Designing a minibinder against an archaeal ribulose-phosphate 3-epimerase

The target is ribulose-phosphate 3-epimerase from Archaea: MIVCPSILTADYCNLGKVVDDAVAAGIEWIHLDVMDGNWVLNKTITFGPALISSIRKRVGSDIFLDCHLMVTNATDTWMQYVNAGVDLVIAHVEAVDDFSELIANLHDAGCQAGLVLNPATTLDDVLPLLPDLDLVLVMSVVPGKGGQSFMPEVEGKVRALRAAVDEQISQGGNQSP

The starting binder is: QSSSFLKAEFISPSIDRDGRYIVHIPIDDDISILKALLEAAKNIDDSDDDLDEFFKLLKKKFQ

Predicted structure:
């Protein structure tokens, strides 16, 4: 199990210290929530490639940067995040028309490809893509809505995805690019 | 702080292609909860029973 801190709620004027303290505590992954002000319901804007490049420079190469794109145009902009130094791009299945093409493009660029689904999205759209994916993120809430507790249906989806991953491993494994 | 939106997003589990669970949690200037979860995670394997225990711990820490 990996504990992956998100900087979403941090004081961005003190982000360097927050990140330094997390690294000193022994984290291996940082989660980067990118919102463009358009895709999420509450129109939140967080940060982009410039801030991410600064984090990469600060933490060095040993910290895994996972980048969650909550944006309308992931297929047009993913390269900017790779160039900023992320190790993984996670895009919403609901926001991408040709997810297989996005996976192939990320892998050709030497970046890992992740898929994220909203609570209402079933696994039916995910399972066909699973052999090509490096990671699947299950949203516990609808992006841009607040005030929710942890959802029991998220546990059921996570277990179903784990069972599907275990089945792939037992059949000869999936290979990282 | 953006309390209601941000609280709802801080428990978002991932599964990688090797079957590892990744748990996304918010951090701020006080990393005491992060340190406690990192220590707890050292004793958790990727079994379903240990995942249930870890989610129970998260619910207690972030209620």

Every structure and binding outcome described here is a computed prediction rather than a measurement.

The first mutant of the binder is S14E/P26L/I27E. S14 lies against target L135 and L137, P26 grazes target S6 and T9, and I27 covers target P5 and V18 while pairing its backbone with S6. The mutant badly underperforms the starting design in silico. L26 reaches target L8, but E27 loses both the packing and the pairing, and E14 sits near target D66. Lost hydrophobic contact and charge repulsion probably both contribute.

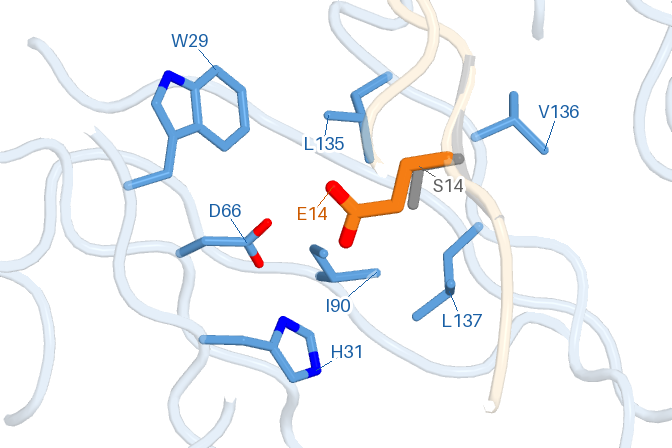
S14E, with the old side chain gray, the new one orange, and target residues including D66, L135 and L137 blue. In every panel, a dashed line is a polar contact in that particular model; the text follows the consensus of the predictions, so the two can differ.

In E9I/R20D/I31H, E9 starts out against target M139 and near D33, R20 brushes target I2 and W29, and I31 rests on target D21. The replacements are predicted to impair binding severely. Binder H31 hydrogen-bonds to the backbone of target V18 and A22, but I9 and D20 find no steady partner, which may outweigh that gain.

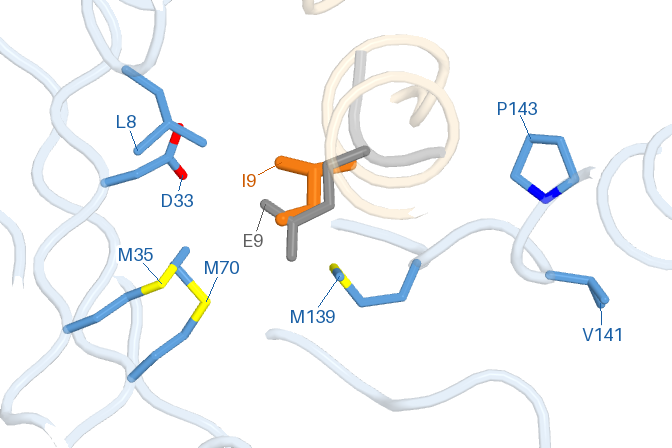
E9I near target D33 and M139.

S4N/L34I/A41Q alters the free S4 and two residues of the first helix: L34, among target P5, A22 and I27, and A41, close to target M1 and V3. It underperforms in silico. Q41 meets target M1, while I34 touches target V3 and P5 but leaves A22 and I27. Beta-branched isoleucine may fit this helical site less well than leucine.

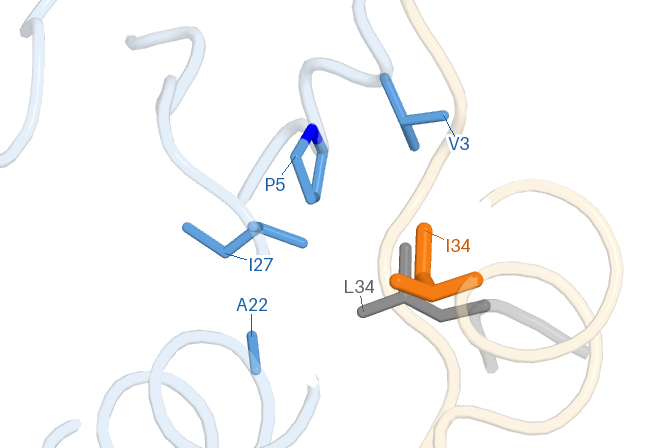
L34I among target V3, P5, A22 and I27.

F5I/S14A/G19N replaces the unengaged F5, the serine against target L135 and L137, and a glycine whose backbone bonds to target R162. Predicted binding is about unchanged, and the starting design remains the incumbent. A14 keeps both contacts, suggesting that the hydroxyl is dispensable. N19 bonds to target D166 and the R162 backbone, with no evident net benefit.

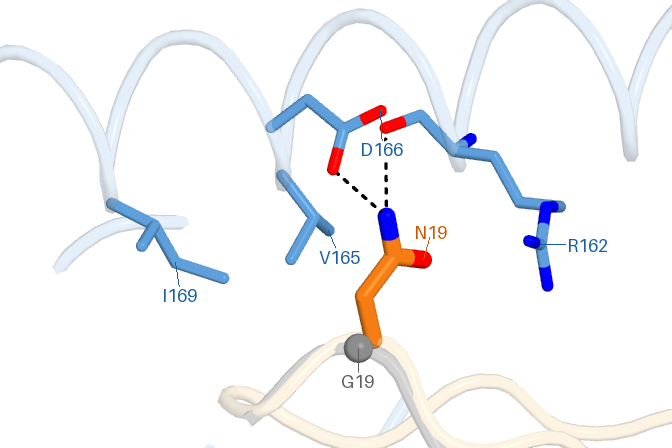
G19N beside target R162, V165 and D166.

G19H/L37V/L38F changes that glycine again, along with two helical leucines that touch target V3, with L38 also reaching target A25 and I27. A large loss of binding is predicted. The binder shifts, F38 trades target A25 and I27 for G26, V37 keeps target V3, and H19 bonds to target D166. The bulky phenyl ring may unseat the helix, though its effect is not isolated.

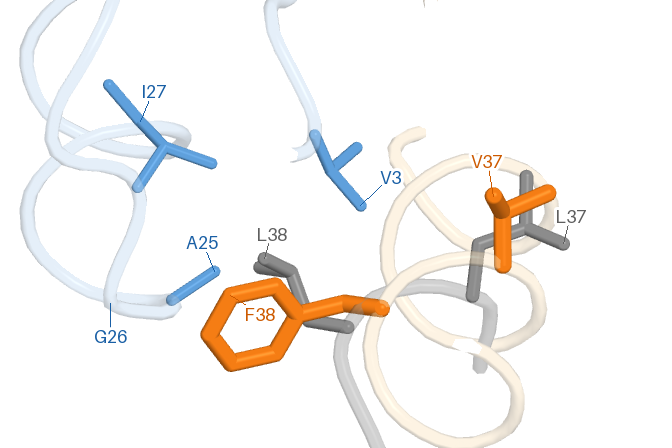
L38F and L37V against target V3, A25, G26 and I27.

In S4P/P13I/L51M, S4 has no steady partner, P13 pairs with the backbone of target V138 and touches V154 and V158, and L51 skims target M1 and V158. This mutant outperforms the starting design in silico and becomes the incumbent. I13 retains target V138 and V158, M51 settles against target M1, and P4 stays free. Isoleucine suits a strand better than proline, and flexible methionine may reach the target more easily; either could explain the gain.

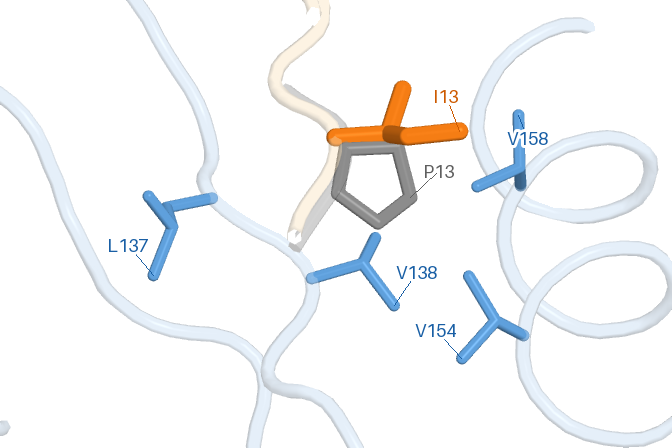
P13I beside target V138, V154 and V158.

I15V/R17K/Y21F makes conservative replacements. I15 nestles among target V158, L161, R162 and V165, R17 forms a salt bridge with target D134 and bonds to the P131 backbone, and Y21 leans on target V158 and R162. The mutant roughly ties in silico and is not kept. V15 loses target V158, K17 loses the salt bridge and the P131 bond, and F21 keeps its contacts. All three preserve their backbone pairing, which may explain the tolerance.

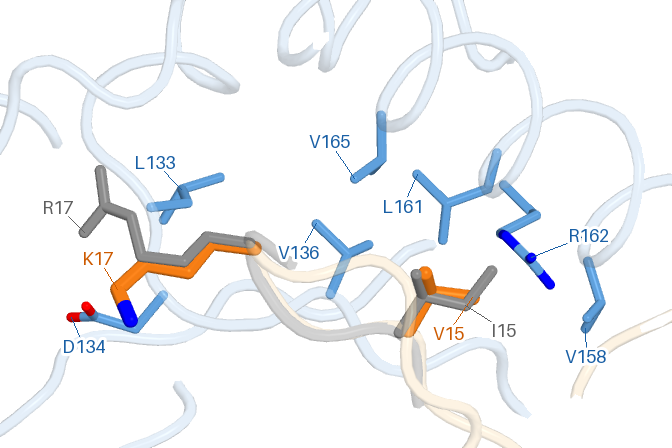
I15V and R17K near target D134, V158, L161 and R162.

F10L/I11V/A41Y involves F10, which lies on target L8, and two lightly engaged residues, I11 near target S140 and F150 and A41 near target M1. It is predicted to impair binding. L10 moves to target T9, V11 engages target S140 and F150, and Y41 meets target M1. These contacts do not explain the decline, although both mutants enlarging A41 fare poorly.

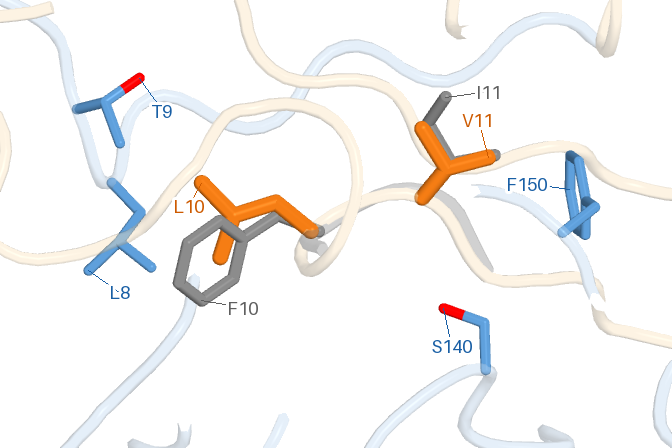
F10L and I11V with target L8, T9, S140 and F150.

F10M/P26Y/D52Y replaces the same phenylalanine, the proline near target S6 and T9, and an aspartate salt-bridged to target R159. The result underperforms in silico. M10 turns to target M139 and Y26 covers target S6, L8 and T9, but Y52 has no steady contact. Losing the salt bridge or the ring at position 10 may be responsible.

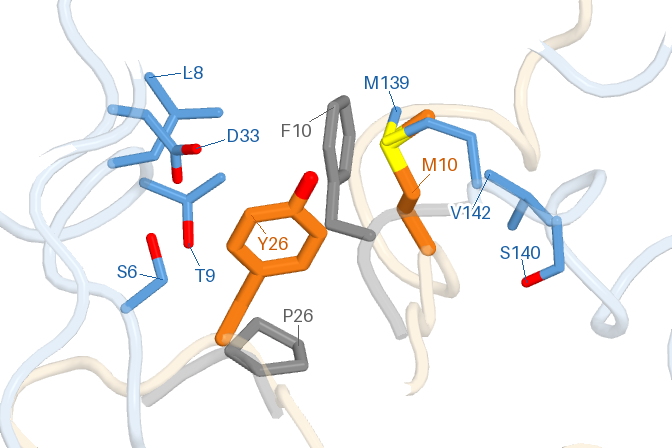
P26Y and F10M near target S6, L8, T9 and M139.

In F5K/V23I/H24I, the incumbent's F5 touches target L8, T9 and T44. On the second strand, V23 contacts target M1, and H24 lies against target C4, H31 and L137, hydrogen-bonding to H31. The replacements are predicted to improve binding and are carried forward. K5 leaves the interface, I23 keeps its packing and pairing, and I24 touches target C4 and H31 without the hydrogen bond. Binder I11 and I27 gain backbone bonds to target S140 and T9, respectively. Hydrophobic, strand-favoring isoleucines plausibly seat the strand better, but no single replacement can be credited.

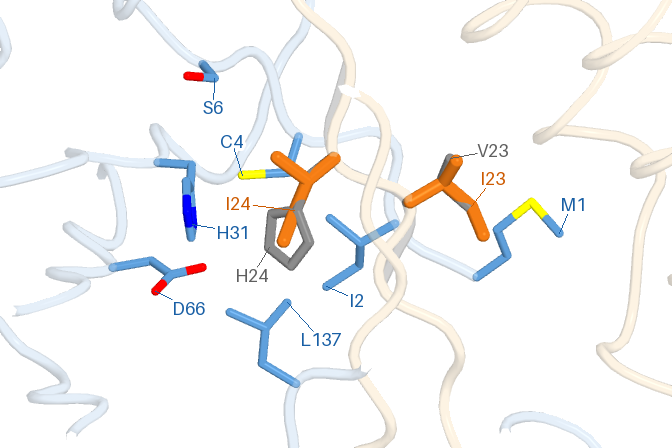
H24I and V23I against target M1, C4, H31 and L137.

E9S/D18K/D48I removes three acidic side chains that only graze target S140, I169 and R159, respectively. It underperforms the new incumbent in silico. S9 reaches target V142 and I48 meets target R159 and R162, while binder M51 leaves target M1. Removing negative charge beside two target arginines may cost more than the packing returns.

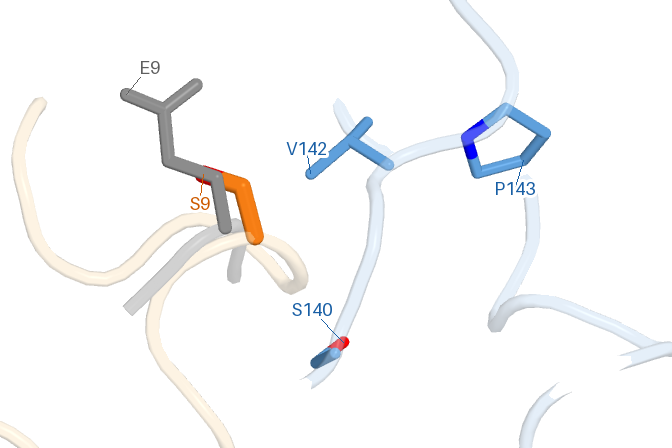
E9S near target S140, V142 and P143.

S12Q/R17K/K59R changes a serine loosely adjoining target L137 through S140, the arginine that holds target P131 and D134, and a lysine paired with target E155. Predicted binding hardly moves, so the incumbent stays. Q12 contacts target L137, and R59 keeps its salt bridge while adding target M151. K17 again gives up its bridge, which therefore seems dispensable.

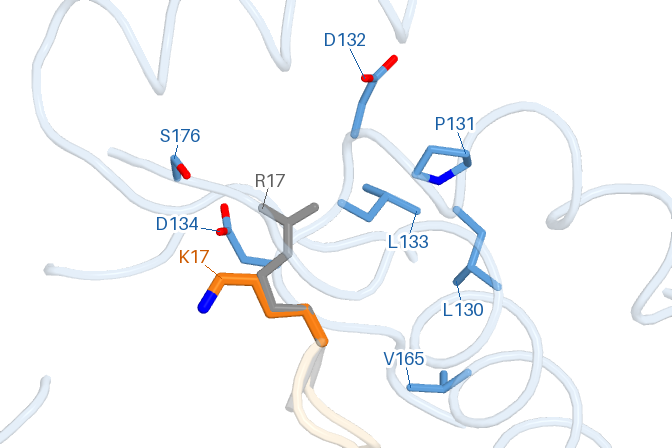
R17K beside target P131 and D134.

In Y21F/I22V/D48I, Y21 rests on target V158 and R162, I22 on target I2, C4 and W29, and D48 lies near target R159. This combination is predicted to impair binding. F21 adds target M1, V22 keeps the same neighbors, and I48 again meets both target arginines. The recurring D48I is a suspect, though valine may also fill its site less completely.

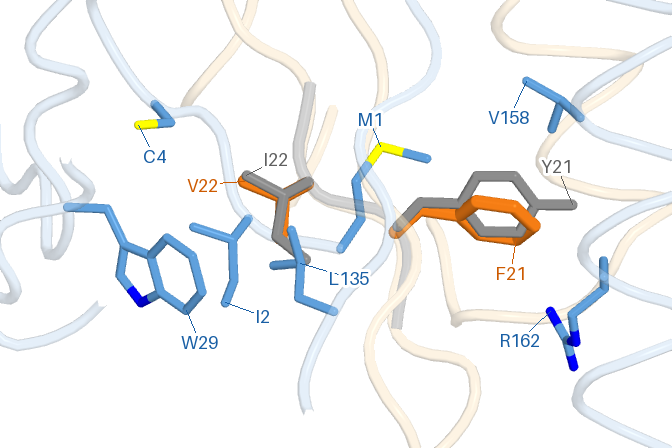
Y21F and I22V among target I2, C4, W29, V158 and R162.

R17K/Y21F/I25P combines two familiar replacements with one at I25, which touches target V3 and pairs with the backbone of C4 and S6. The mutant underperforms in silico. P25 touches target V3 and P5 but loses the C4 bond, as expected of a residue with no amide hydrogen. F21 also exchanges target V158 and R162 for M1. Since the other two replacements were tolerated earlier, proline is the likely cause.

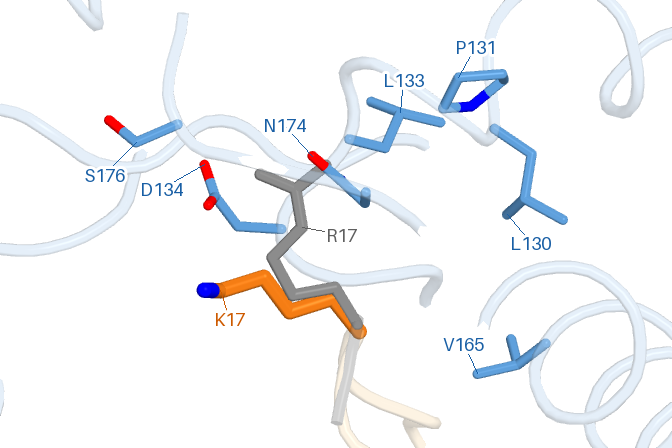
R17K with target P131, L133 and D134.

I15V/Y21F/I25P changes the same two strand residues and shortens I15, which lies among target V158, L161, R162 and V165. It too is predicted to impair binding. V15 loses target V158 and V165, and P25 again fails to pair with target C4. F21 keeps its contacts this time, strengthening the case against proline.

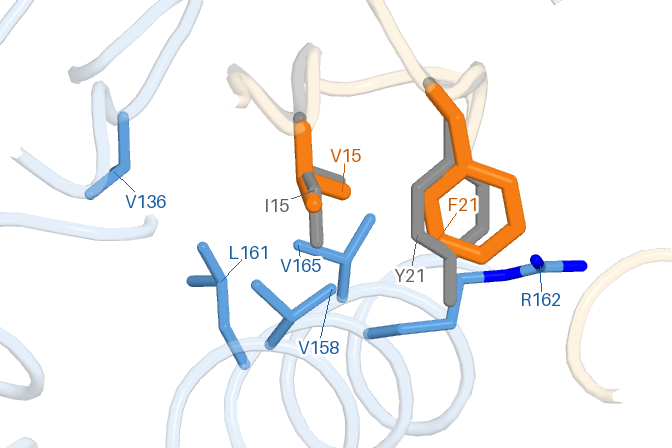
I15V and Y21F near target V158, L161, R162 and V165.

E9S/S12Q/M51L alters two residues that brush target S140 and reverts the methionine lying against target M1. In silico, it underperforms. S9 only skims target P143 and G144, Q12 contacts target L137, and L51 loosens its hold on target M1. That fits a useful role for binder M51, although E9S also appears in an earlier losing mutant.

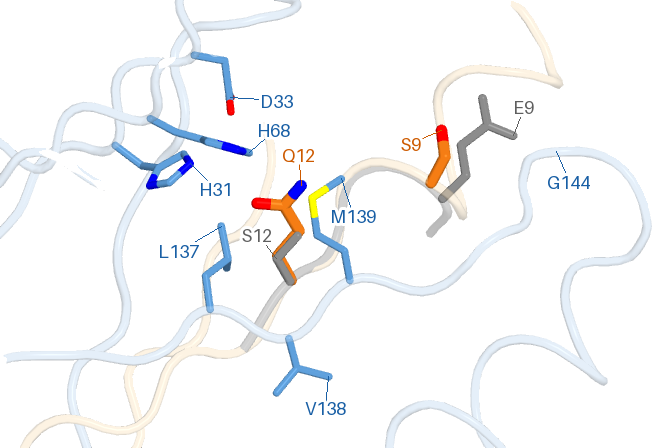
E9S and S12Q near target L137, M139 and G144.

R17N/I25A/F55Y replaces the arginine at target P131 and D134, the isoleucine on target V3, and a phenylalanine lightly touching target E155, V158 and R159. The set is predicted to impair binding. Y55 engages target F150 and E155, but N17 loses the salt bridge and the P131 bond. A25 keeps its backbone pairing yet loses target V3, suggesting that the side chain matters here too.

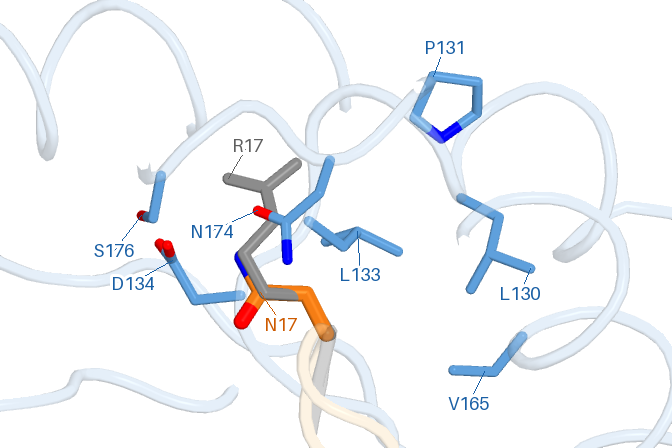
R17N beside target P131, L133 and D134.

In Q1N/I13L/R17L, Q1 is free, I13 engages target V138 and V158, and R17 holds target P131 and D134. The mutant underperforms by a wide margin in silico. N1 stays free and L13 keeps its contacts, while L17 lies against target L133, D134 and V165 with only its backbone bonded. Leucine may be ill suited beside an aspartate, but lysine loses the same bonds harmlessly, so the contacts do not explain the size of the drop.

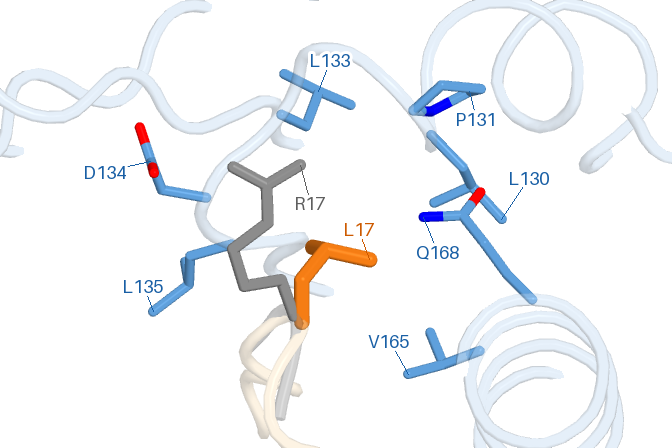
R17L among target P131, L133, D134 and V165.

A8T/S12Y/D28V changes three marginal contacts: A8 near target S140, S12 along target L137 through S140, and D28 near target T9, A10 and V18. It is predicted to impair binding. Y12 covers target L137 and M139, while T8 and V28 have no steady partners. Binder R17 and I27 lose their bonds to target P131 and T9, perhaps reflecting a small readjustment around the tyrosine.

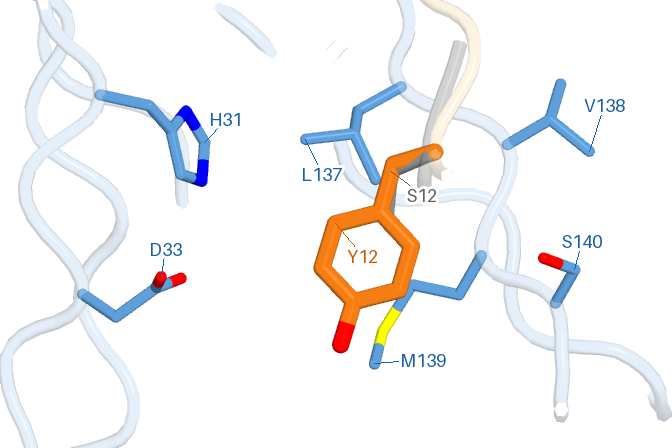
S12Y against target L137 and M139.

The best design therefore combines S4P/P13I/L51M with F5K/V23I/H24I. It far outperforms the starting design in silico, with a confidently predicted interface, and its sequence is: QSSPKLKAEFISISIDRDGRYIIIIPIDDDISILKALLEAAKNIDDSDDDMDEFFKLLKKKFQ

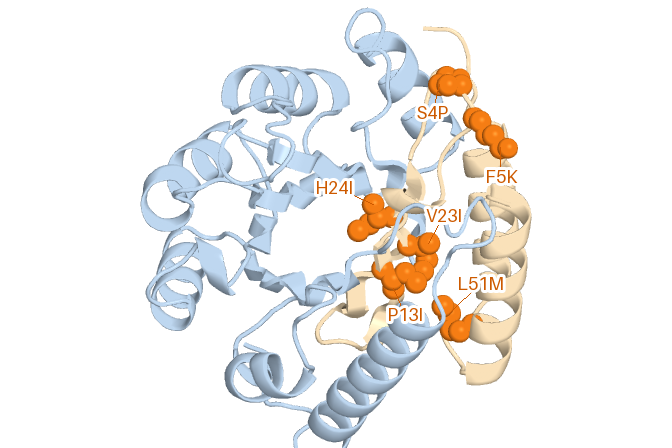
The final complex, with the target pale blue, the binder pale orange and the replaced side chains as orange spheres.

The predictions favor a binder that pairs one strand with target V136 and V138, through positions 13 and 15, and another with target I2, C4 and S6, through positions 21, 23 and 25. Isoleucine suits binder positions 13, 15 and 22 through 25, as well as loop position 27, with an aromatic ring at 21, a small residue at 14, and arginine or lysine at 17 beside target D134. In the helices, the favored design has leucines at 34, 37 and 38 over the patch around target V3, methionine at 51 against target M1, and aspartates at 48 and 52 near target R159.

The predictions disfavor glutamate at binder positions 14 and 27, proline or alanine at 25, uncharged residues at 17, larger residues at 41, reshaping of the helical leucines, and loss of E9, F10 or the aspartates facing target R159. Because the replacements come in groups, each of these preferences is an inference. Extra contacts alone are a poor guide, since many mutants add some and still underperform in silico.